# Mutations in a minibinder against Dromaiocalcin-1-like isoform X2

The target was Dromaiocalcin-1-like isoform X2 from Percomorphaceae, possibly a single domain of it.

Target sequence: MTCKELLVLVKEEKTWEEALVHCRTLEAKDPDKPVSAYENYKYDLATLLTDDDHEFAREKAQSATTDEIWTGLRYLAGSWLWVGGEDMNYKNIRECLSEGSCGTLPIEGDADYEIRSCEERRNFFCYRKP

Starting binder: PTLKELLDELYNAKNEKEARKVFNKIDEVIGKEFKKKNPDVDRLKKWGKQLEVLIDLLIHKGRNTILMARLLKVLDEKTQRLIEEN

Here is the predicted structure of the unmutated complex.
């Protein structure tokens, strides 16, 4: 059973970092600690590991109010990674331009992800971590 | 500017927009070190300690530290991988 049912499209327009904070403050893992405590969050910006995850996310994205949706894909310390800790296994990221550090899911087009400036305001996906 | 100077600048940033600009510079400096043929492991360890101190200071000021904490975790993990590869 996949975690597809835990993917939430947030129809607010936020920068990537604001979206990250939004997702990580939705619900504490340990209710006796602040949600902001170290790794004490149940939701994160979405990690899309499989083709099925990606396709389900694209279906959910059809109700978005922006043309691309923030994901947990981020460039940090010299490499692309999922902010939730999973390794980046896909090669569909264009690195030659380095125009931005944050990854979106585009609603249309051939690319699995697009690279945008993290300062852009977009809808975003939160997902409940397993 | 040195990483220490950038960390001081981040601590003294007047607003979130300025803070994000300085954060990007800090991330770039760290990323460039990891891309060298022979990254300086001692420098990277020192940078990790400096980030840890900054995070504690920012928490005390009530500032958002989520992305900075993620950067520290990535820095420490990549540094450990370099150590294990030797």
């Amino acid at each position: 059973m996949t975690c597809k049912e835990l993917l939430v499209l947030v129809k607010e327009e936020k920068t990537w970092e604001e979206a990250l904070v939004h997702c990580r403050t939705l619900e504490a893992k340990d209710p006796d600690k602040p949600v902001s405590a170290y790794e004490n969050y149940k939701y994160d910006l979405a990690t899309l590991l499989t083709d099925d995850d990606h396709e389900f996310a694209r279906e959910k994205a059809q109700s978005a109010t922006t043309d691309e949706i923030w994901t947990g894909l981020r460039y940090l310390a010299g490499s692309w990674l999922w902010v939730g800790g999973e390794d980046m296994n896909y090669k569909n990221i264009r690195e030659c331009l380095s125009e931005g550090s944050c990854g979106t899911l585009p609603i249309e087009g051939d690319a699995d992800y697009e690279i945008r400036s993290c300062e852009e305001r977009r809808n975003f996906f939160c997902y409940r971590k397993p | 500017p040195t990483l220490k100077e950038l960390l001081d600048e981040l601590y003294n940033a007047k607003n979130e927009k300025e803070a994000r600009k300085v954060f990007n510079k800090i991330d770039e400096v760290i990323g460039k070190e990891f891309k060298k043929k022979n990254p300086d492991v001692d420098r990277l360890k020192k940078w990790g300690k400096q980030l840890e101190v900054l995070i504690d200071l920012l928490i005390h000021k009530g500032r958002n530290t989520i992305l900075m904490a993620r950067l520290l975790k990535v820095l420490d993990e990549k540094t450990q991988r370099l150590i294990e590869e030797n």

All structures and binding changes were computed rather than measured, and reflect how a model judged each variant's interface.

## Design 1: R20A+L67Q

The binder mutations R20A+L67Q were predicted to weaken binding greatly. In the parent sequence, R20 on helix 2 formed a salt bridge with the target's E119, while L67 on helix 4 lay against the target's W16 and E17. Alanine cannot pair with a carboxylate, and glutamine is a more polar neighbour for tryptophan. Either change may have mattered, but the variant could not be placed reliably on the target.

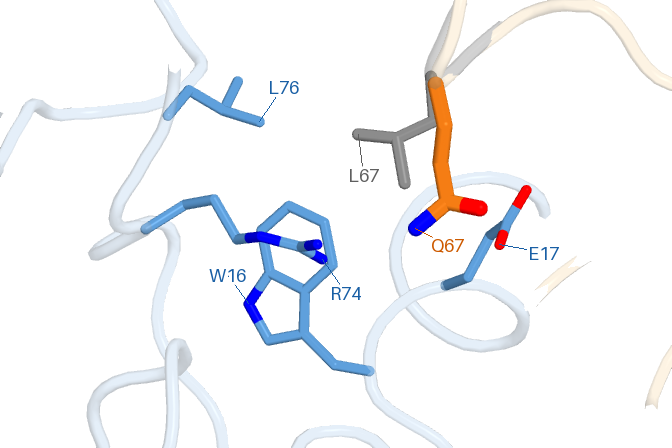
L67Q laid onto the parent's pose, with the old side chain gray, the new one orange and target residues W16, E17, R74 and L76 blue. Each close-up shows one of several predicted models, with close polar atoms joined by dashes; the discussion ignores those that don't recur across predictions.

## Design 2: I66V+K78R

Predicted binding weakened with I66V+K78R, both on helix 4. Isoleucine had rested on the target's L20 and V21, whereas the smaller valine met L20 and R24. Arginine kept lysine's hydrogen bonds to the target's S79 and A77 backbone, and also leaned against A77. The binder's I30 and F34 lost their contact with that alanine, so arginine may have displaced them, although the two mutations' effects could not be separated.

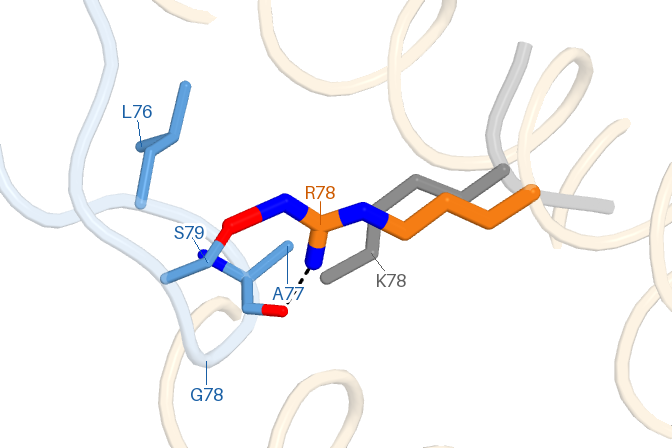
K78R beside target residues L76, A77, G78 and S79.

## Design 3: D27K

D27K alone was predicted to weaken binding sharply. The binder's D27, on helix 2, had lain against the target's L76 and hydrogen-bonded to the backbone of A77. A carboxylate can accept a hydrogen bond from a backbone amide, which lysine's longer, positive side chain cannot. This may explain why no dependable binding mode emerged.

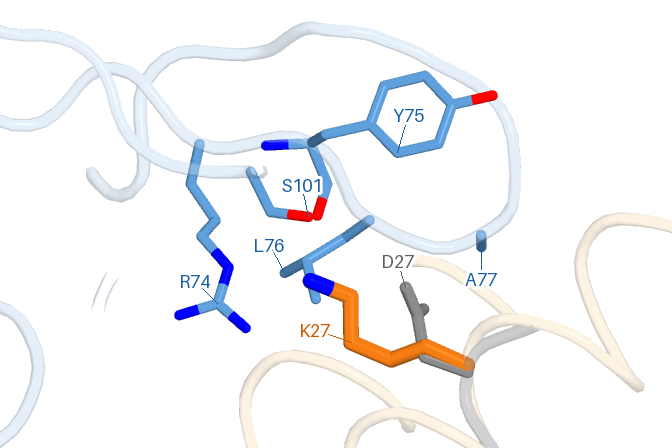
D27K superposed on the parent's pose, near target residues R74, Y75, L76 and A77.

## Design 4: K78G

A large predicted loss of binding followed K78G, and the binder's placement became uncertain. Glycine removed the side chain that had reached the target's A77 backbone and S79. It also tends to destabilise helices, so the cost may have come from both lost hydrogen bonds and a looser helix 4.

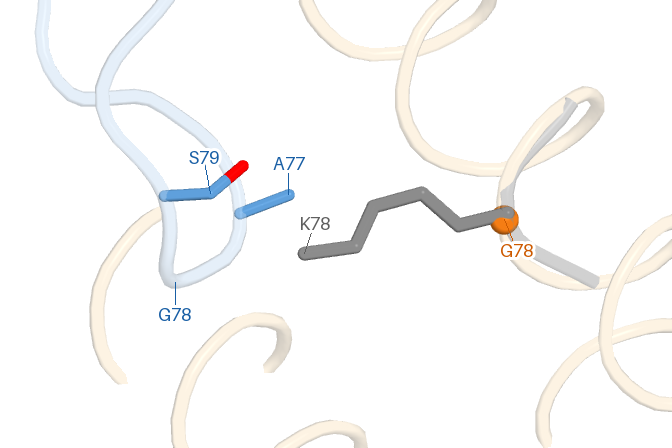
K78G laid onto the parent's pose beside target residues A77, G78 and S79.

## Design 5: N64D

N64D was predicted to weaken binding severely. The binder's N64, in the loop before helix 4, had only grazed the target's E17 and V21. Aspartate has nearly the same shape but a negative charge, which E17 might repel. The variant had no trustworthy pose in which to check this, and the original contacts were too light to explain the loss.

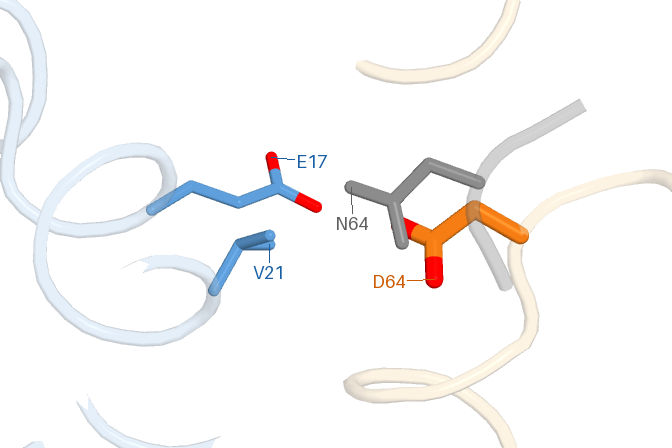
N64D with target residues E17 and V21.

## Design 6: R20W+V74I

Together, R20W+V74I were predicted to make binding much weaker, and no convincing complex resulted. Tryptophan removed the charge that had paired with the target's E119. Isoleucine added bulk on helix 4, where the binder's V74 already pressed against the target's L81. A lost salt bridge and crowding were both plausible causes.

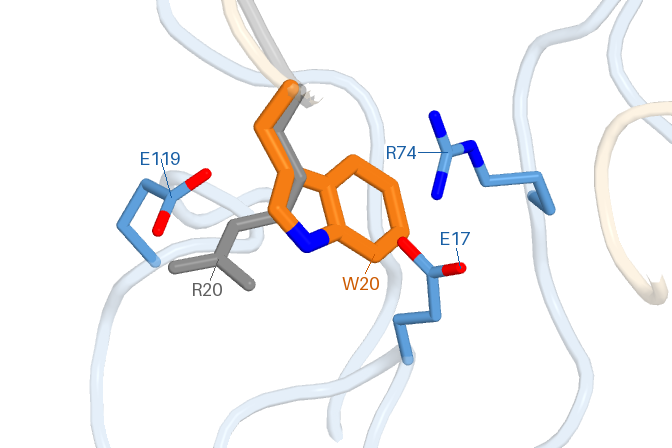
R20W superposed on the parent's pose, with target residues E17, R74 and E119.

## Design 7: N64S+L67Y

Modelled binding fell steeply with N64S+L67Y. Serine shortened the loop residue near the target's E17 and V21, while tyrosine put a large ring where leucine had fitted against the target's W16 and E17. That space may have been too tight, but without a reliable pose neither mutation could be singled out.

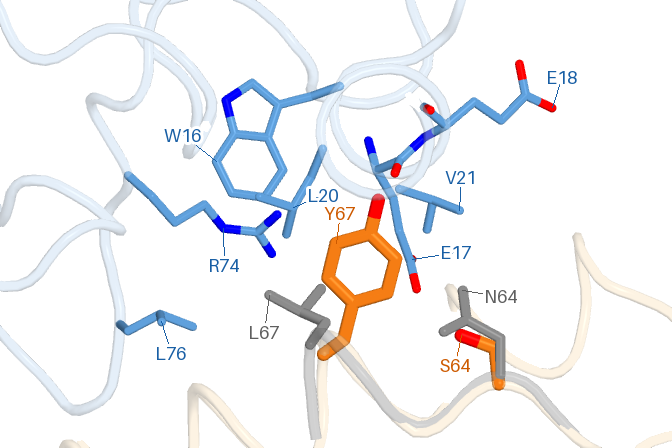
L67Y and N64S laid onto the parent's pose, near target residues W16, E17, L20 and V21.

## Design 8: R20H

R20H was predicted to weaken binding. Histidine gave up arginine's packing and salt bridge with the target's E119 and hydrogen-bonded to the target's E17 instead. Being shorter and mostly uncharged, it probably offered only a partial substitute. As with alanine and tryptophan, the result was consistent with a preference for a long, positive side chain here.

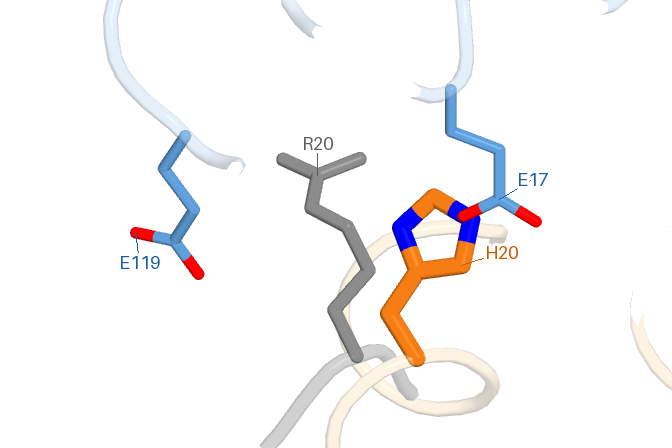
R20H with target residues E17 and E119.

## Design 9: I30D+N64K

The pair I30D+N64K was predicted to weaken binding substantially, leaving the pose unresolved. The binder's I30, on helix 2, had covered the target's A77, a nonpolar contact poorly suited to aspartate. Lysine at binder position 64 might have complemented the target's E17, but any such benefit was hidden. Negative, neutral and positive replacements there had all appeared in poorer designs, so charge alone offered no general explanation.

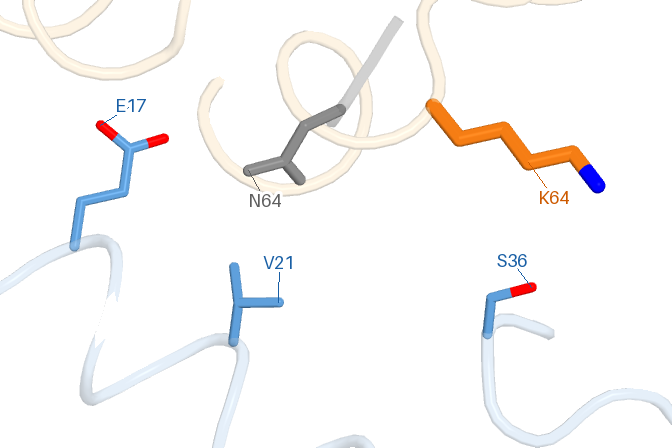
N64K superposed on the parent's pose beside target residues E17, V21 and S36.

## Design 10: V74A

V74A was predicted to strengthen binding greatly. Valine had sat against the target's L81, whereas alanine only brushed L81 and A77. Meanwhile, the binder's R70, one helical turn away, gained packing against the target's L76 and L81. The smaller side chain probably let helix 4 settle better against these strand residues, which also fitted the poor showing of the design containing isoleucine. V74A was carried into the parent sequence.

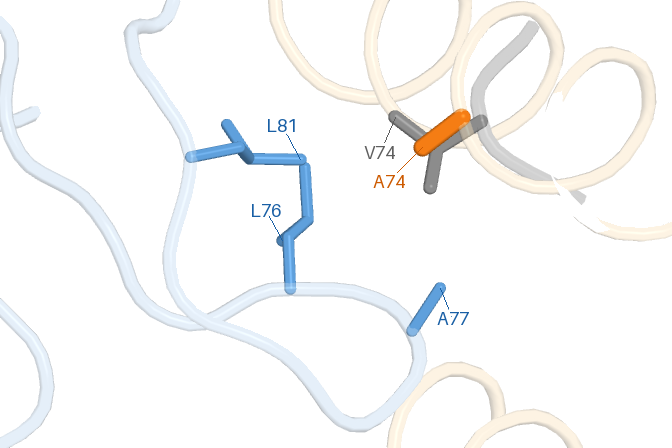
V74A with target residues L76, A77 and L81.

## Design 11: A69G+K78F

Against the new parent sequence, A69G+K78F was predicted to weaken binding markedly, with no well-defined pose. The binder's A69 had made no lasting target contact, but glycine could have loosened helix 4. Phenylalanine could not reproduce lysine's hydrogen bonds to the target's A77 backbone and S79, a shortcoming it shared with K78G.

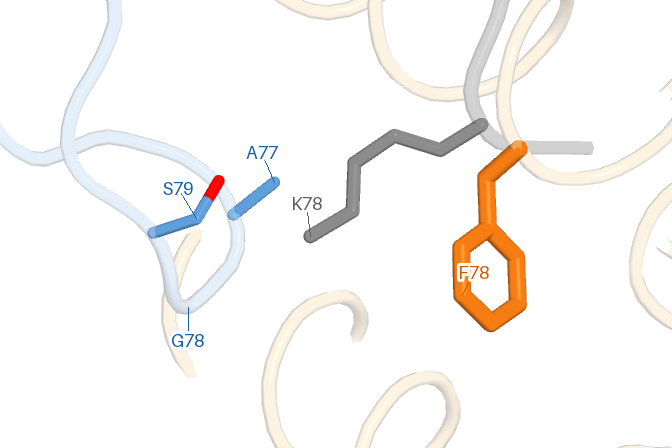
A69G+K78F, showing K78F beside target residues A77, G78 and S79.

## Design 12: R70Y

R70Y brought a large drop in predicted binding. Tyrosine preserved arginine's packing on the target's L76, L81 and V83 but lost its hydrogen bonds to the backbone of W82 and V83. The binder's L67 also lost contact with the target's W16, as did its L71 with the target's A77. Nonpolar contact apparently could not replace the guanidinium group's hold on the backbone.

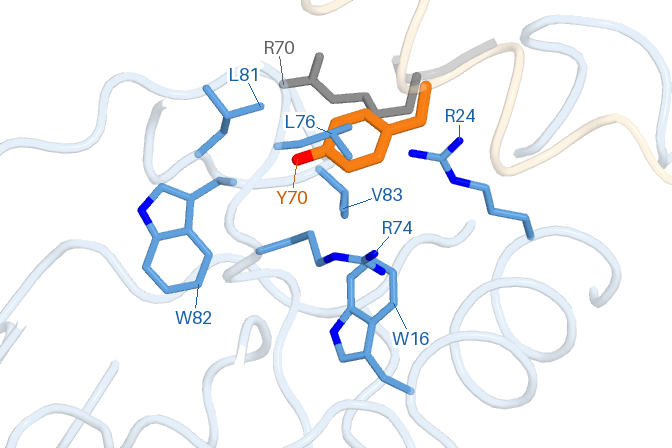
R70Y among target residues W16, L76, L81, W82 and V83.

## Design 13: D27P+F34W

Binding was predicted to be far weaker with D27P+F34W, both on helix 2. Proline, like lysine, lacked the carboxylate that had engaged the target's A77 backbone, and it could also kink the helix. Tryptophan enlarged the ring that had rested on A77. No credible pose was obtained, and the individual contributions remained unknown.

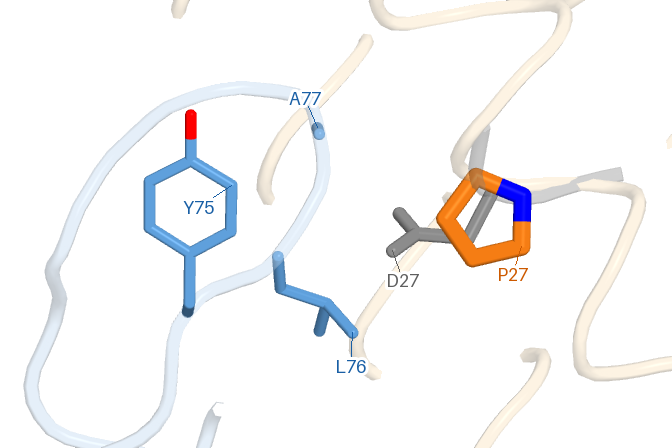
D27P laid onto the parent's pose beside target residues Y75, L76 and A77.

## Design 14: E28K+L54Y

E28K+L54Y was predicted to strengthen binding. On helix 2, glutamate had made no steady contact, whereas lysine lay against the target's E99. Reversing the charge plausibly suited this acidic neighbour, although no salt bridge was seen. Binder position 54, on helix 3, had no steady target contact as either leucine or tyrosine, but an indirect contribution could not be excluded. Both mutations joined the parent sequence.

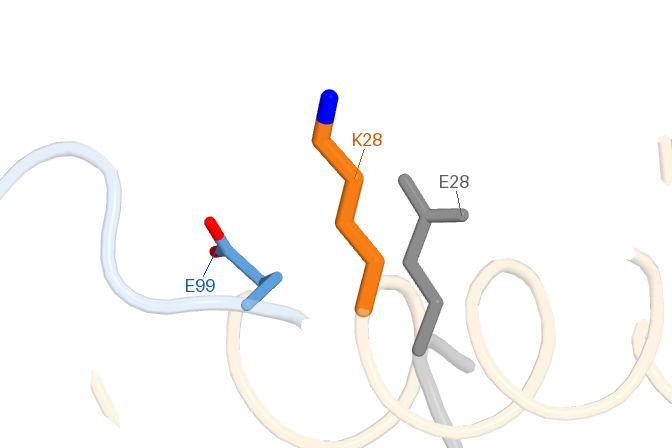
E28K with target residue E99.

## Design 15: A74V

The reversion A74V was predicted to weaken binding strongly. Valine again packed against the target's L81, which alanine had scarcely touched. The preference for alanine therefore persisted alongside E28K+L54Y, supporting the inference that extra bulk here hindered the fit despite adding direct contact.

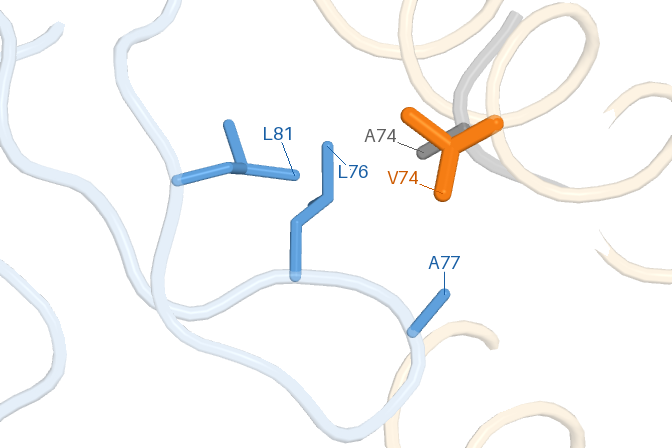
A74V with target residues L76, A77 and L81.

## Design 16: R70Y

In the updated parent sequence, R70Y was again predicted to weaken binding greatly. Tyrosine removed a positive charge close to the target's R24 and added packing on the target's W16 and L76. However, the hydrogen bonds to the W82 and V83 backbone disappeared, as did contact between the binder's L71 and the target's A77. These losses seemed to outweigh any relief from repulsion.

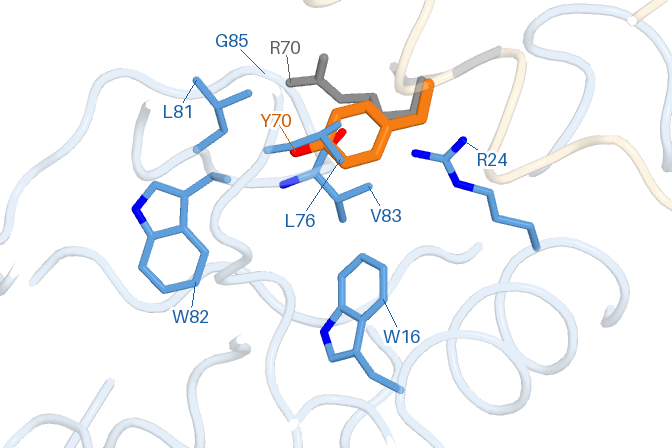
R70Y among target residues W16, R24, L76, L81, W82 and V83.

## Design 17: L67I+R70Y

Combining L67I+R70Y was predicted to weaken binding by a wide margin. Isoleucine kept leucine's contacts with the target's W16, E17 and R74 and added L76. Tyrosine now hydrogen-bonded to the target's R24 and V83 backbone, but lost arginine's packing on L81 and its bond to the W82 backbone. That bond was missing in every R70Y design, suggesting that it mattered. The effect of L67I itself was not isolated.

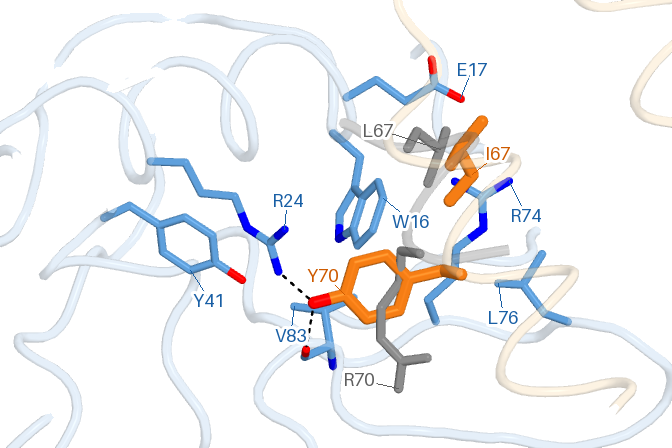
L67I and R70Y near target residues W16, E17, R24, R74, L76 and V83.

## The final sequence and the target's preferences

The best design was design 14, carrying E28K+L54Y+V74A, and it was predicted to bind far more strongly than the starting binder.

Final binder: PTLKELLDELYNAKNEKEARKVFNKIDKVIGKEFKKKNPDVDRLKKWGKQLEVYIDLLIHKGRNTILMARLLKALDEKTQRLIEEN

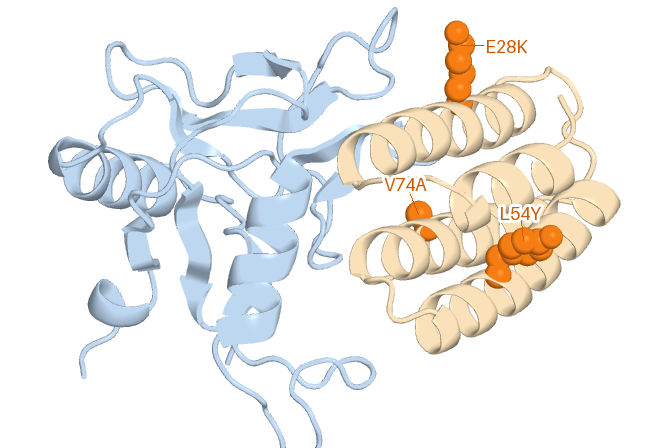
The final complex, with the target pale blue, the binder pale orange and the side chains that differ from the start as orange spheres.

The predictions favored a binder that held the target's L76–V83 stretch through hydrogen bonds: binder D27 to the A77 backbone, K78 to that backbone and S79, and R70 to the W82 and V83 backbone. They also favored a small alanine at binder position 74, facing the target's L81, and a long, positive arginine at position 20, facing E119. Lysine at position 28, near the target's E99, was favored only as tested with Y54.

Nonpolar binder residues completed the modelled interface, with F23 on the target's L76, I30, F34 and L71 on A77, I66 on L20 and V21, and L67 on W16. None of these was mutated alone, so their requirements were less certain. The predictions argued against valine at binder position 74, aspartate in place of N64, and above all against trading the hydrogen-bonding side chains at 27, 70 and 78 for ones unable to make the same bonds.